Student: The target is the fungal U6 snRNA-associated Sm-like protein LSm8.

Its sequence: MSLLQPYIDLTVLVTTIDGRVLVGKLIGTDQTSNIILQHCSERVFSAEGTEIVPLGLFLLRGDNVCTIGEVDTEKEEATDFTEIRADPLQEAVL

The starting minibinder: MSKKKRKRLRPVLATITLDLKKNTLTIRENGKSEVVEIDIKTGSPDEIENPILRDAFRFYLEHRDIFEPLAKEKGGKIVIRAQEIEEVEVN

A model of the two together, with the target as the first chain:
Amino acid sequence: MSLLQPYIDLTVLVTTIDGRVLVGKLIGTDQTSNIILQHCSERVFSAEGTEIVPLGLFLLRGDNVCTIGEVDTEKEEATDFTEIRADPLQEAVL
Amino acid sequence: MSKKKRKRLRPVLATITLDLKKNTLTIRENGKSEVVEIDIKTGSPDEIENPILRDAFRFYLEHRDIFEPLAKEKGGKIVIRAQEIEEVEVN
Repeated sequence: MSLLQPYIDLTVLVTTIDGRVLVGKLIGTDQTSNIILQHCSERVFSAEGTEIVPLGLFLLRGDNVCTIGEVDTEKEEATDFTEIRADPLQEAVL
Repeated sequence: MSKKKRKRLRPVLATITLDLKKNTLTIRENGKSEVVEIDIKTGSPDEIENPILRDAFRFYLEHRDIFEPLAKEKGGKIVIRAQEIEEVEVN
């Protein structure tokens, strides 16, 4: 029985091993613990504030999942990503 | 002894398109010009070398009850984003 089964159909916050924070509805998982999130968005934290980047339907590999936790739908609803002004220039270098 | 991973780099992002009108699953990876496409009616996940595309196809086959209604709501096509960790660690 997968540790992720209790989270199916819930809105979850996932931290990745590479330090990203994703929020979305967990709609599926597989035998290797990959997950798929619906209406997924990434929270990008910077010195200028938090940017919300919409990702839509997002496949996250199970070995990249660091933590997972249920998000209060009331707060998730208040976190509206409709007006994301992208663009603190992020360091995108290896 | 645990090795901490270095402050990251940027993650690899891939775009996977499921098209039910064409019966295709297609991947485009950031930083690559190649597009890999498979036929979902005749293909097999075991024959797919691209690990992200293979995982996406397995997800589709396991969760058709989720993916097919979603694609129909969007006119037969949905886009899935994915990432893979690119960390090189010496253990």

All structures and effects on binding here are computed predictions, not measurements. Is the binder edit D55W tolerated without loss of affinity?

Tutor: No, predicted affinity falls. The binder's Asp55 forms a salt bridge with the target's Arg61, and with tryptophan there the binder cannot be placed reliably. Losing the charge pair is a likely cause.

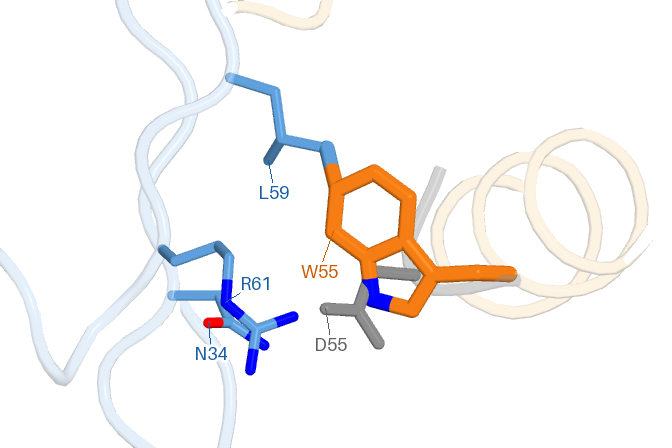
D55W beside target Asn34, Leu59 and Arg61, with the old side chain gray, the new one orange and target residues blue. In every panel, a dashed line is a polar contact in that particular model; only those that persist from model to model count as bonds in the text.

Student: Does H63Y help or hurt?

Tutor: It hurts predicted binding. The binder's His63 hydrogen-bonds to the backbone of target Thr29. The tyrosine variant's placement is uncertain, so its contacts offer no explanation.

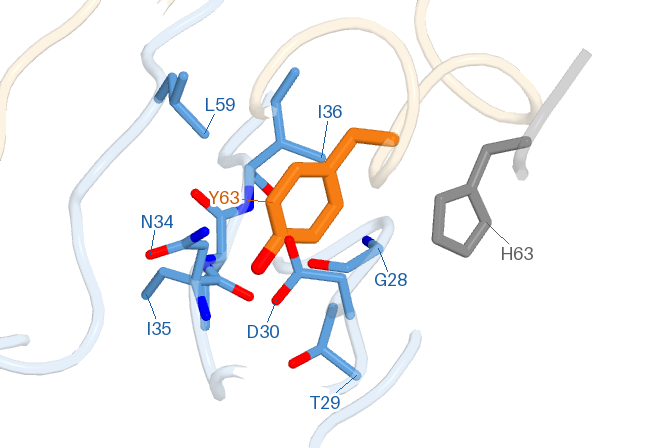
H63Y overlaid on the earlier pose, near target Thr29, Asp30 and Ile36.

Student: If I introduce R8M/R81A, what happens to binding?

Tutor: Modelled binding decreases. Binder Arg8 has no lasting target contact, whereas Arg81 hydrogen-bonds to the backbone of target Leu55 and rests against Phe58. The variant finds no dependable pose. R81A is the likelier culprit, though the trial doesn't separate the edits.

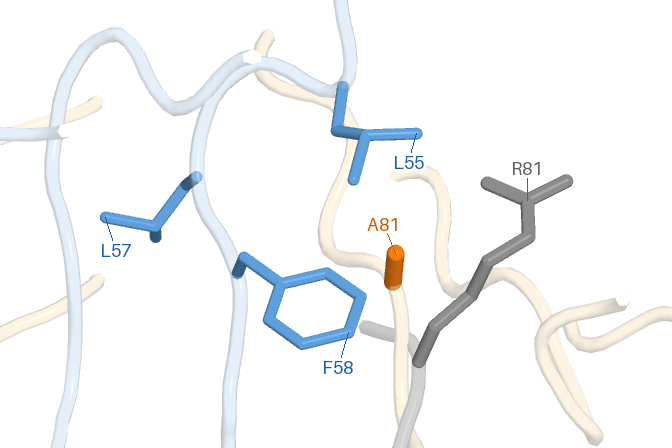
R81A with target Leu55, Leu57 and Phe58.

Student: Is the E84L/I85L variant a stronger binder than the start, or a weaker one?

Tutor: A far stronger one, by prediction, and it becomes the baseline. Binder Glu84 lay against target Arg61, while Leu84 only grazes Arg61 and Asn64. Binder Ile85 touched just target Asn64, while Leu85 also reaches Ile17 and Asp63. The binder shifts, so its Phe59 leaves target residues 28 to 30 for Arg61, and its His63 hydrogen-bonds to target Asp30. Better seating may explain the gain, but neither edit can claim it alone.

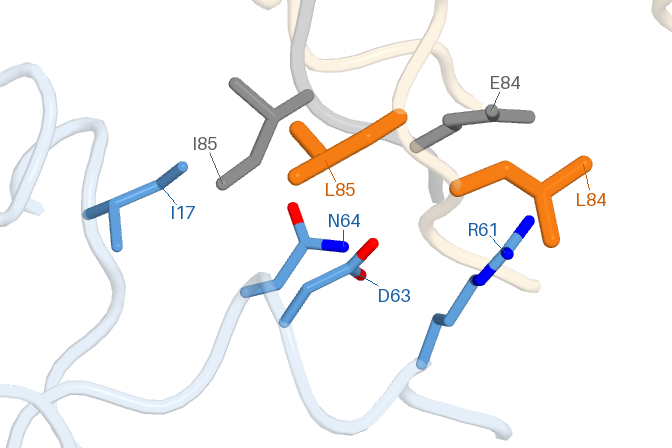
E84L/I85L with target Ile17, Arg61, Asp63 and Asn64.

Student: H63Y on this baseline: good idea or bad idea for binding?

Tutor: Good idea; predicted affinity rises, and the edit is kept. Like histidine, the binder's Tyr63 hydrogen-bonds to target Asp30 and contacts Ile36, but its larger ring also reaches Asn34. The shifted pose presumably lets the same edit fit where it previously hurt.

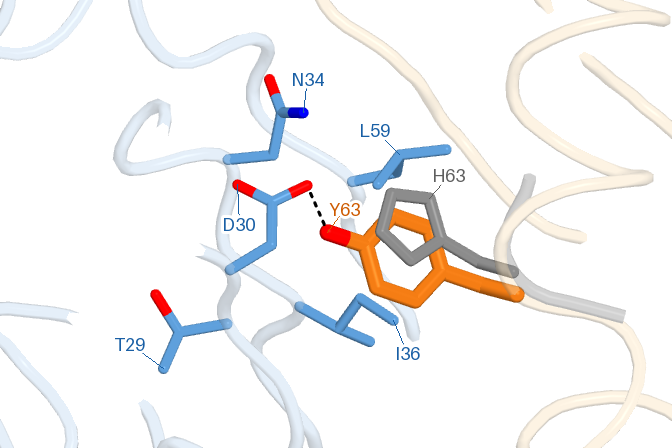
H63Y with target Asp30, Asn34 and Ile36.

Student: Is R81L/Q83M tolerated?

Tutor: No, computed affinity drops sharply, and no reliable pose emerges. Both positions lie on the binder strand that pairs with the target's backbone. Binder Gln83 also hydrogen-bonds to target Asp18, Arg20 and Asn64, and binder Arg81 to target Leu55. Hydrophobic side chains cannot replace those bonds, so either edit could be responsible.

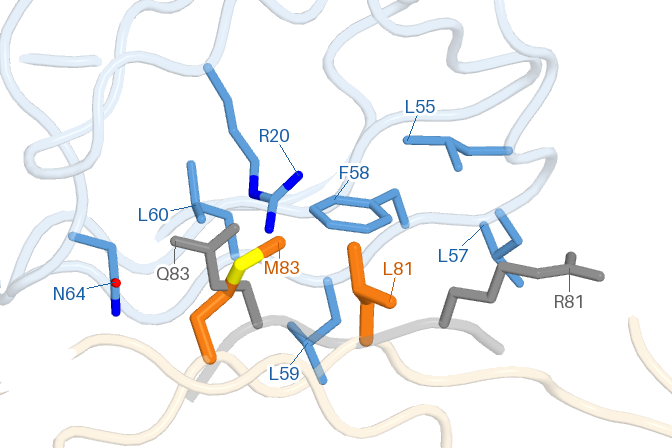
R81L/Q83M overlaid on the earlier pose, near target Arg20, Leu55, Phe58 and Asn64.

Student: Does L84K help or hurt?

Tutor: It hurts badly in the prediction. Where the binder's leucine only brushed target Arg61, lysine presses a positive charge against it, suggesting repulsion. The neighbouring binder residues Gln83 and Leu85 also lose packing against target Asn64 and Asp63, respectively.

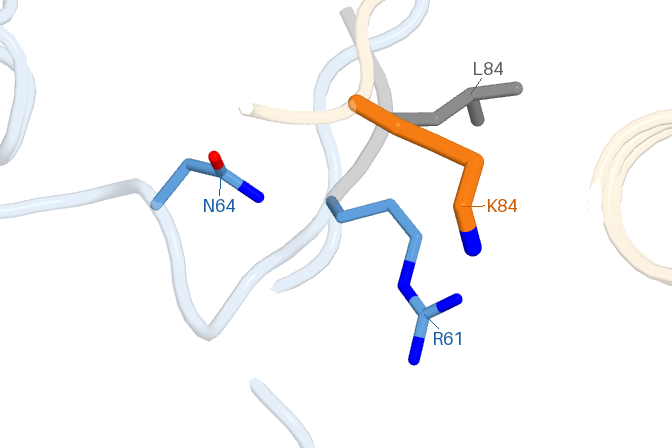
L84K with target Arg61 and Asn64.

Student: What happens to binding with L61K/Y63N?

Tutor: It is expected to decrease greatly. Binder position 61 makes no consistent target contact either way. Binder Asn63 loses tyrosine's hold on target Asp30, Asn34 and Ile36 and merely skims Ile27. That probably dominates, though L61K may contribute.

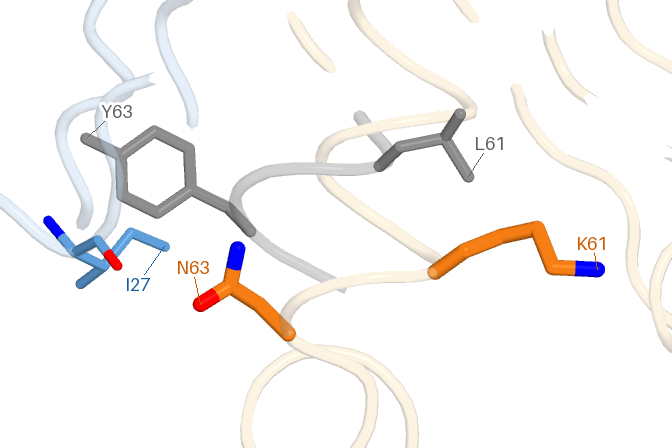
L61K/Y63N near target Ile27, with the old binder overlaid on the new pose.

Student: Is L13M/L84R stronger or weaker than the baseline?

Tutor: Much weaker, as modelled. Binder Met13 settles against target Phe58, but Arg84 brings positive charge up to target Arg61. The same neighbouring contacts disappear as with lysine, which points again to repulsion.

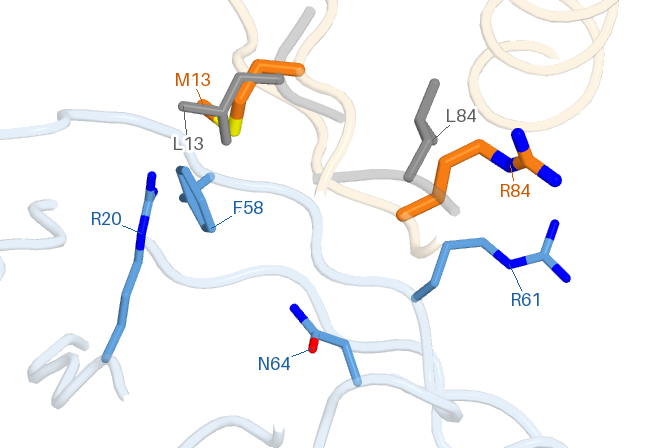
L13M/L84R with target Arg20, Phe58, Arg61 and Asn64.

Student: R81L alone: good idea or bad?

Tutor: Bad idea; predicted binding drops steeply, and the pose becomes uncertain even with binder Gln83 intact. A hydrophobic side chain apparently cannot stand in for arginine, which both lies along target Phe58 and hydrogen-bonds to Leu55's backbone.

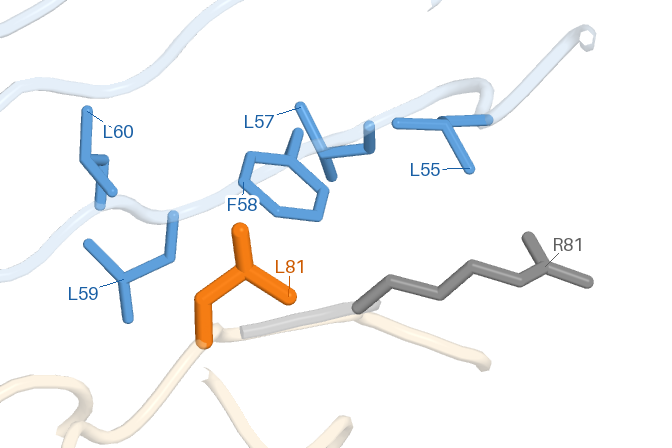
R81L overlaid on the earlier pose, near target Leu55, Leu57 and Phe58.

Student: Is F59D/L84I tolerated without loss of affinity?

Tutor: No, the predicted loss is large. Binder Asp59 gains a salt bridge with target Arg61 but gives up phenylalanine's packing against target Asn34, Leu59 and Arg61. Binder Ile84 makes no lasting contact. The ring seems worth more than the charge pair, although the second edit clouds that reading.

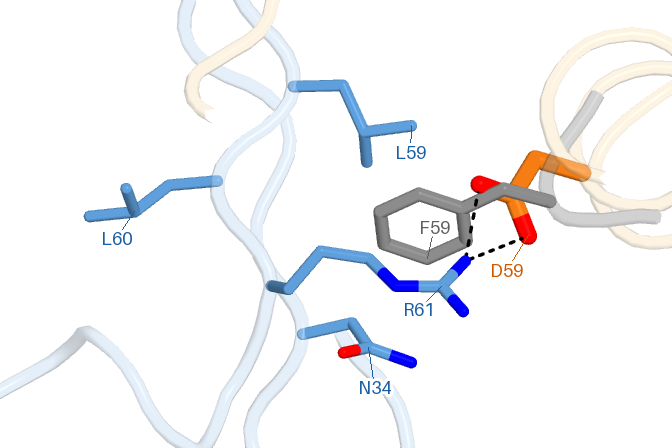
F59D with target Asn34, Leu59 and Arg61.

Student: Does F67R help or hurt?

Tutor: It hurts modelled binding. From the binder's helix, Phe67 covers target Ile36, Leu57 and Leu59, a hydrophobic patch that probably suits a charge poorly. Arginine finds no steady partner, the binder moves, and its Tyr63 loses the hydrogen bond to target Asp30.

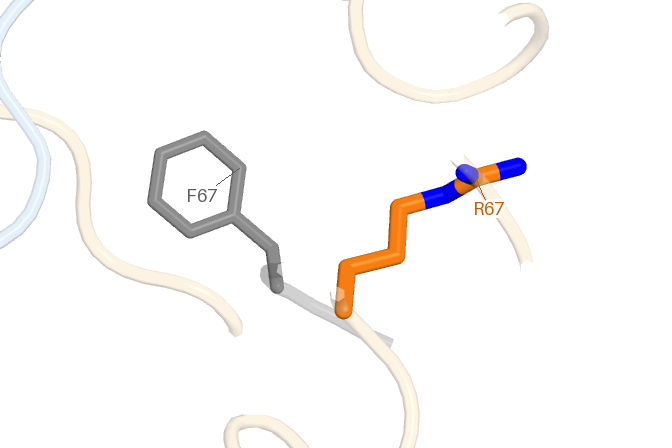
F67R with the old binder overlaid on the new pose and no target residue near enough to draw.

Student: Suppose I introduce D55Y. What happens?

Tutor: Predicted binding decreases sharply. Binder Tyr55 hydrogen-bonds to target Asp30 and Asn34 and touches Leu59, but the salt bridge to Arg61 is gone. The pose shifts, and binder Tyr63 loses its own bond to Asp30. The new contacts apparently cannot repay those losses.

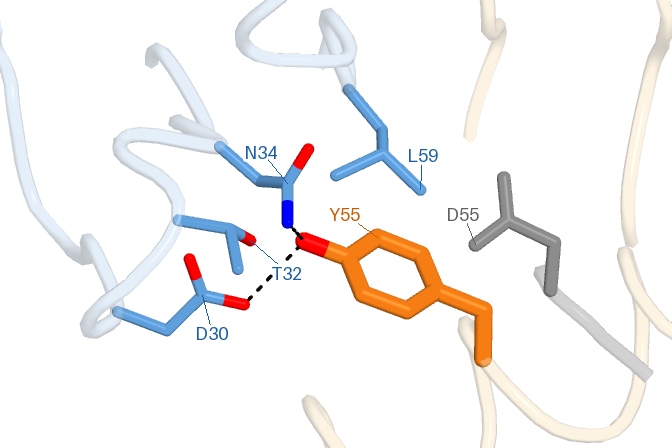
D55Y near target Asp30, Asn34 and Leu59, with the old binder overlaid on the new pose.

Student: Which describes R81K/L85P, a stronger binder or a weaker one?

Tutor: A far weaker one, by prediction. Binder Lys81 keeps the backbone pairing and the contact with target Phe58, but lets go of Leu55. Binder Pro85 trades target Ile17 for Arg61, and proline may also strain the strand. Either edit could carry the cost.

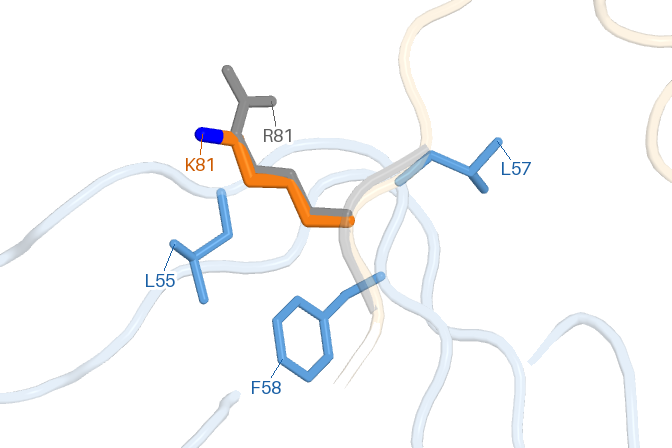
R81K with target Leu55, Leu57 and Phe58.

Student: D55E: good idea or bad for binding?

Tutor: Good idea; computed affinity rises, and the edit joins the baseline. Binder Glu55 preserves the salt bridge with target Arg61 and now also rests against it. Its extra methylene plausibly supplies the reach.

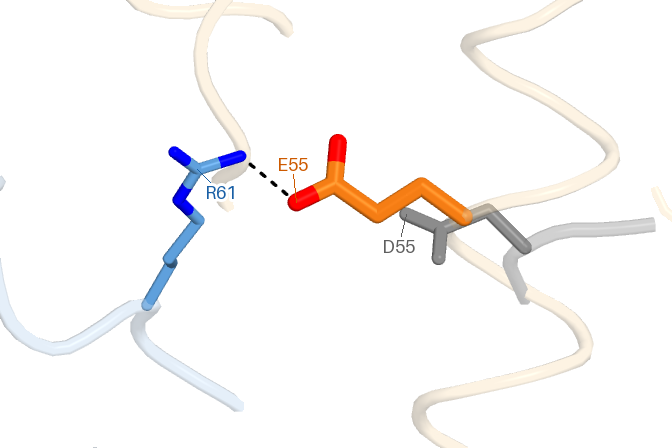
D55E with target Arg61.

Student: Is K7R/Y63N tolerated?

Tutor: No, expected affinity falls a long way. Neither residue at binder position 7 steadily touches the target. Binder Asn63 still meets target Ile36 but loses Asp30 and Asn34, so it is probably too short to do tyrosine's job.

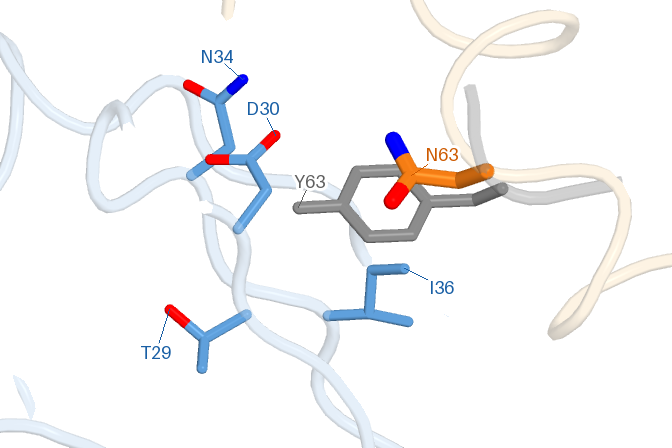
Y63N with target Asp30, Asn34 and Ile36.

Student: Does R81E help or hurt?

Tutor: It hurts predicted binding severely. The backbone bonds to target Leu57 and Leu59 survive, but the hydrogen bond and packing with Leu55 vanish. Glutamate's side chain cannot donate to a backbone carbonyl, which fits the idea that arginine's grip there matters.

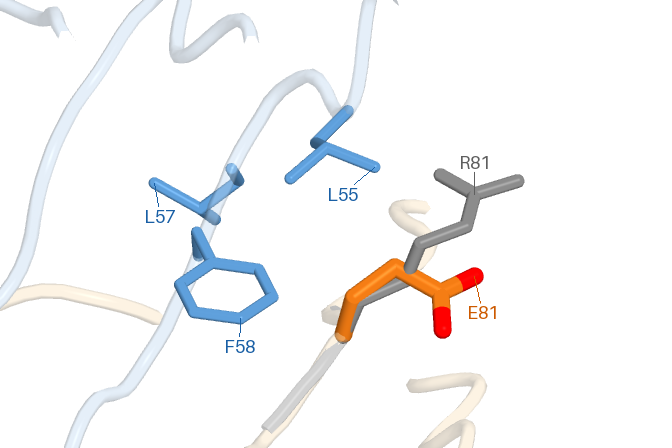
R81E with target Leu55, Leu57 and Phe58.

Student: What happens to binding if I introduce Y63G?

Tutor: Modelled binding decreases greatly. Lacking a side chain, binder Gly63 hardly reaches target Ile36 and loses Asp30 and Asn34. Glycine may also loosen the helix, but the asparagine variants suggest the missing ring is the shared problem.

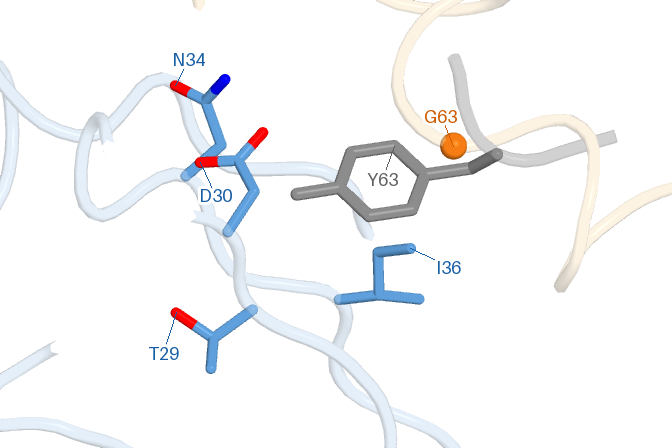
Y63G with target Asp30, Asn34 and Ile36.

Student: Which design is best overall?

Tutor: The one carrying D55E/H63Y/E84L/I85L. It is predicted to bind far better than the start, with a confidently modelled interface.

Its sequence: MSKKKRKRLRPVLATITLDLKKNTLTIRENGKSEVVEIDIKTGSPDEIENPILREAFRFYLEYRDIFEPLAKEKGGKIVIRAQLLEEVEVN

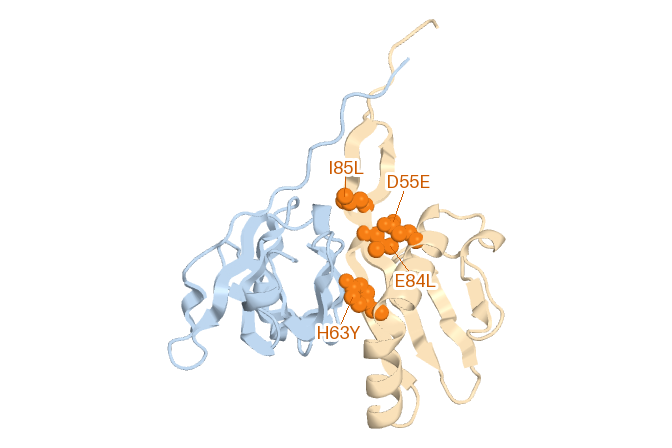
The final complex, with the target pale blue, the binder pale orange and side chains that differ from the start as orange spheres.

Student: What does this target want from a binder?

Tutor: The predictions favor a strand paired with the backbone of target Leu57, Leu59 and Arg61. On that strand, Arg81 holds target Leu55 and Phe58, and Gln83 bonds to target Asp18, Arg20 and Asn64. Leucines at binder positions 84 and 85 are favored as a pair.

On the binder's helix, they favor an acid at 55, preferably glutamate, facing target Arg61, and, once those leucines are present, tyrosine at 63 facing target Asp30, Asn34 and Ile36. The binder's Phe59 and Phe67 cover the surface around target Leu59. Support for binder Phe59 and Gln83 is less direct, since neither is edited alone.

The predictions disfavor positive charge at binder positions 67 and 84, aromatics at 55, small residues at 63, and replacing Arg81.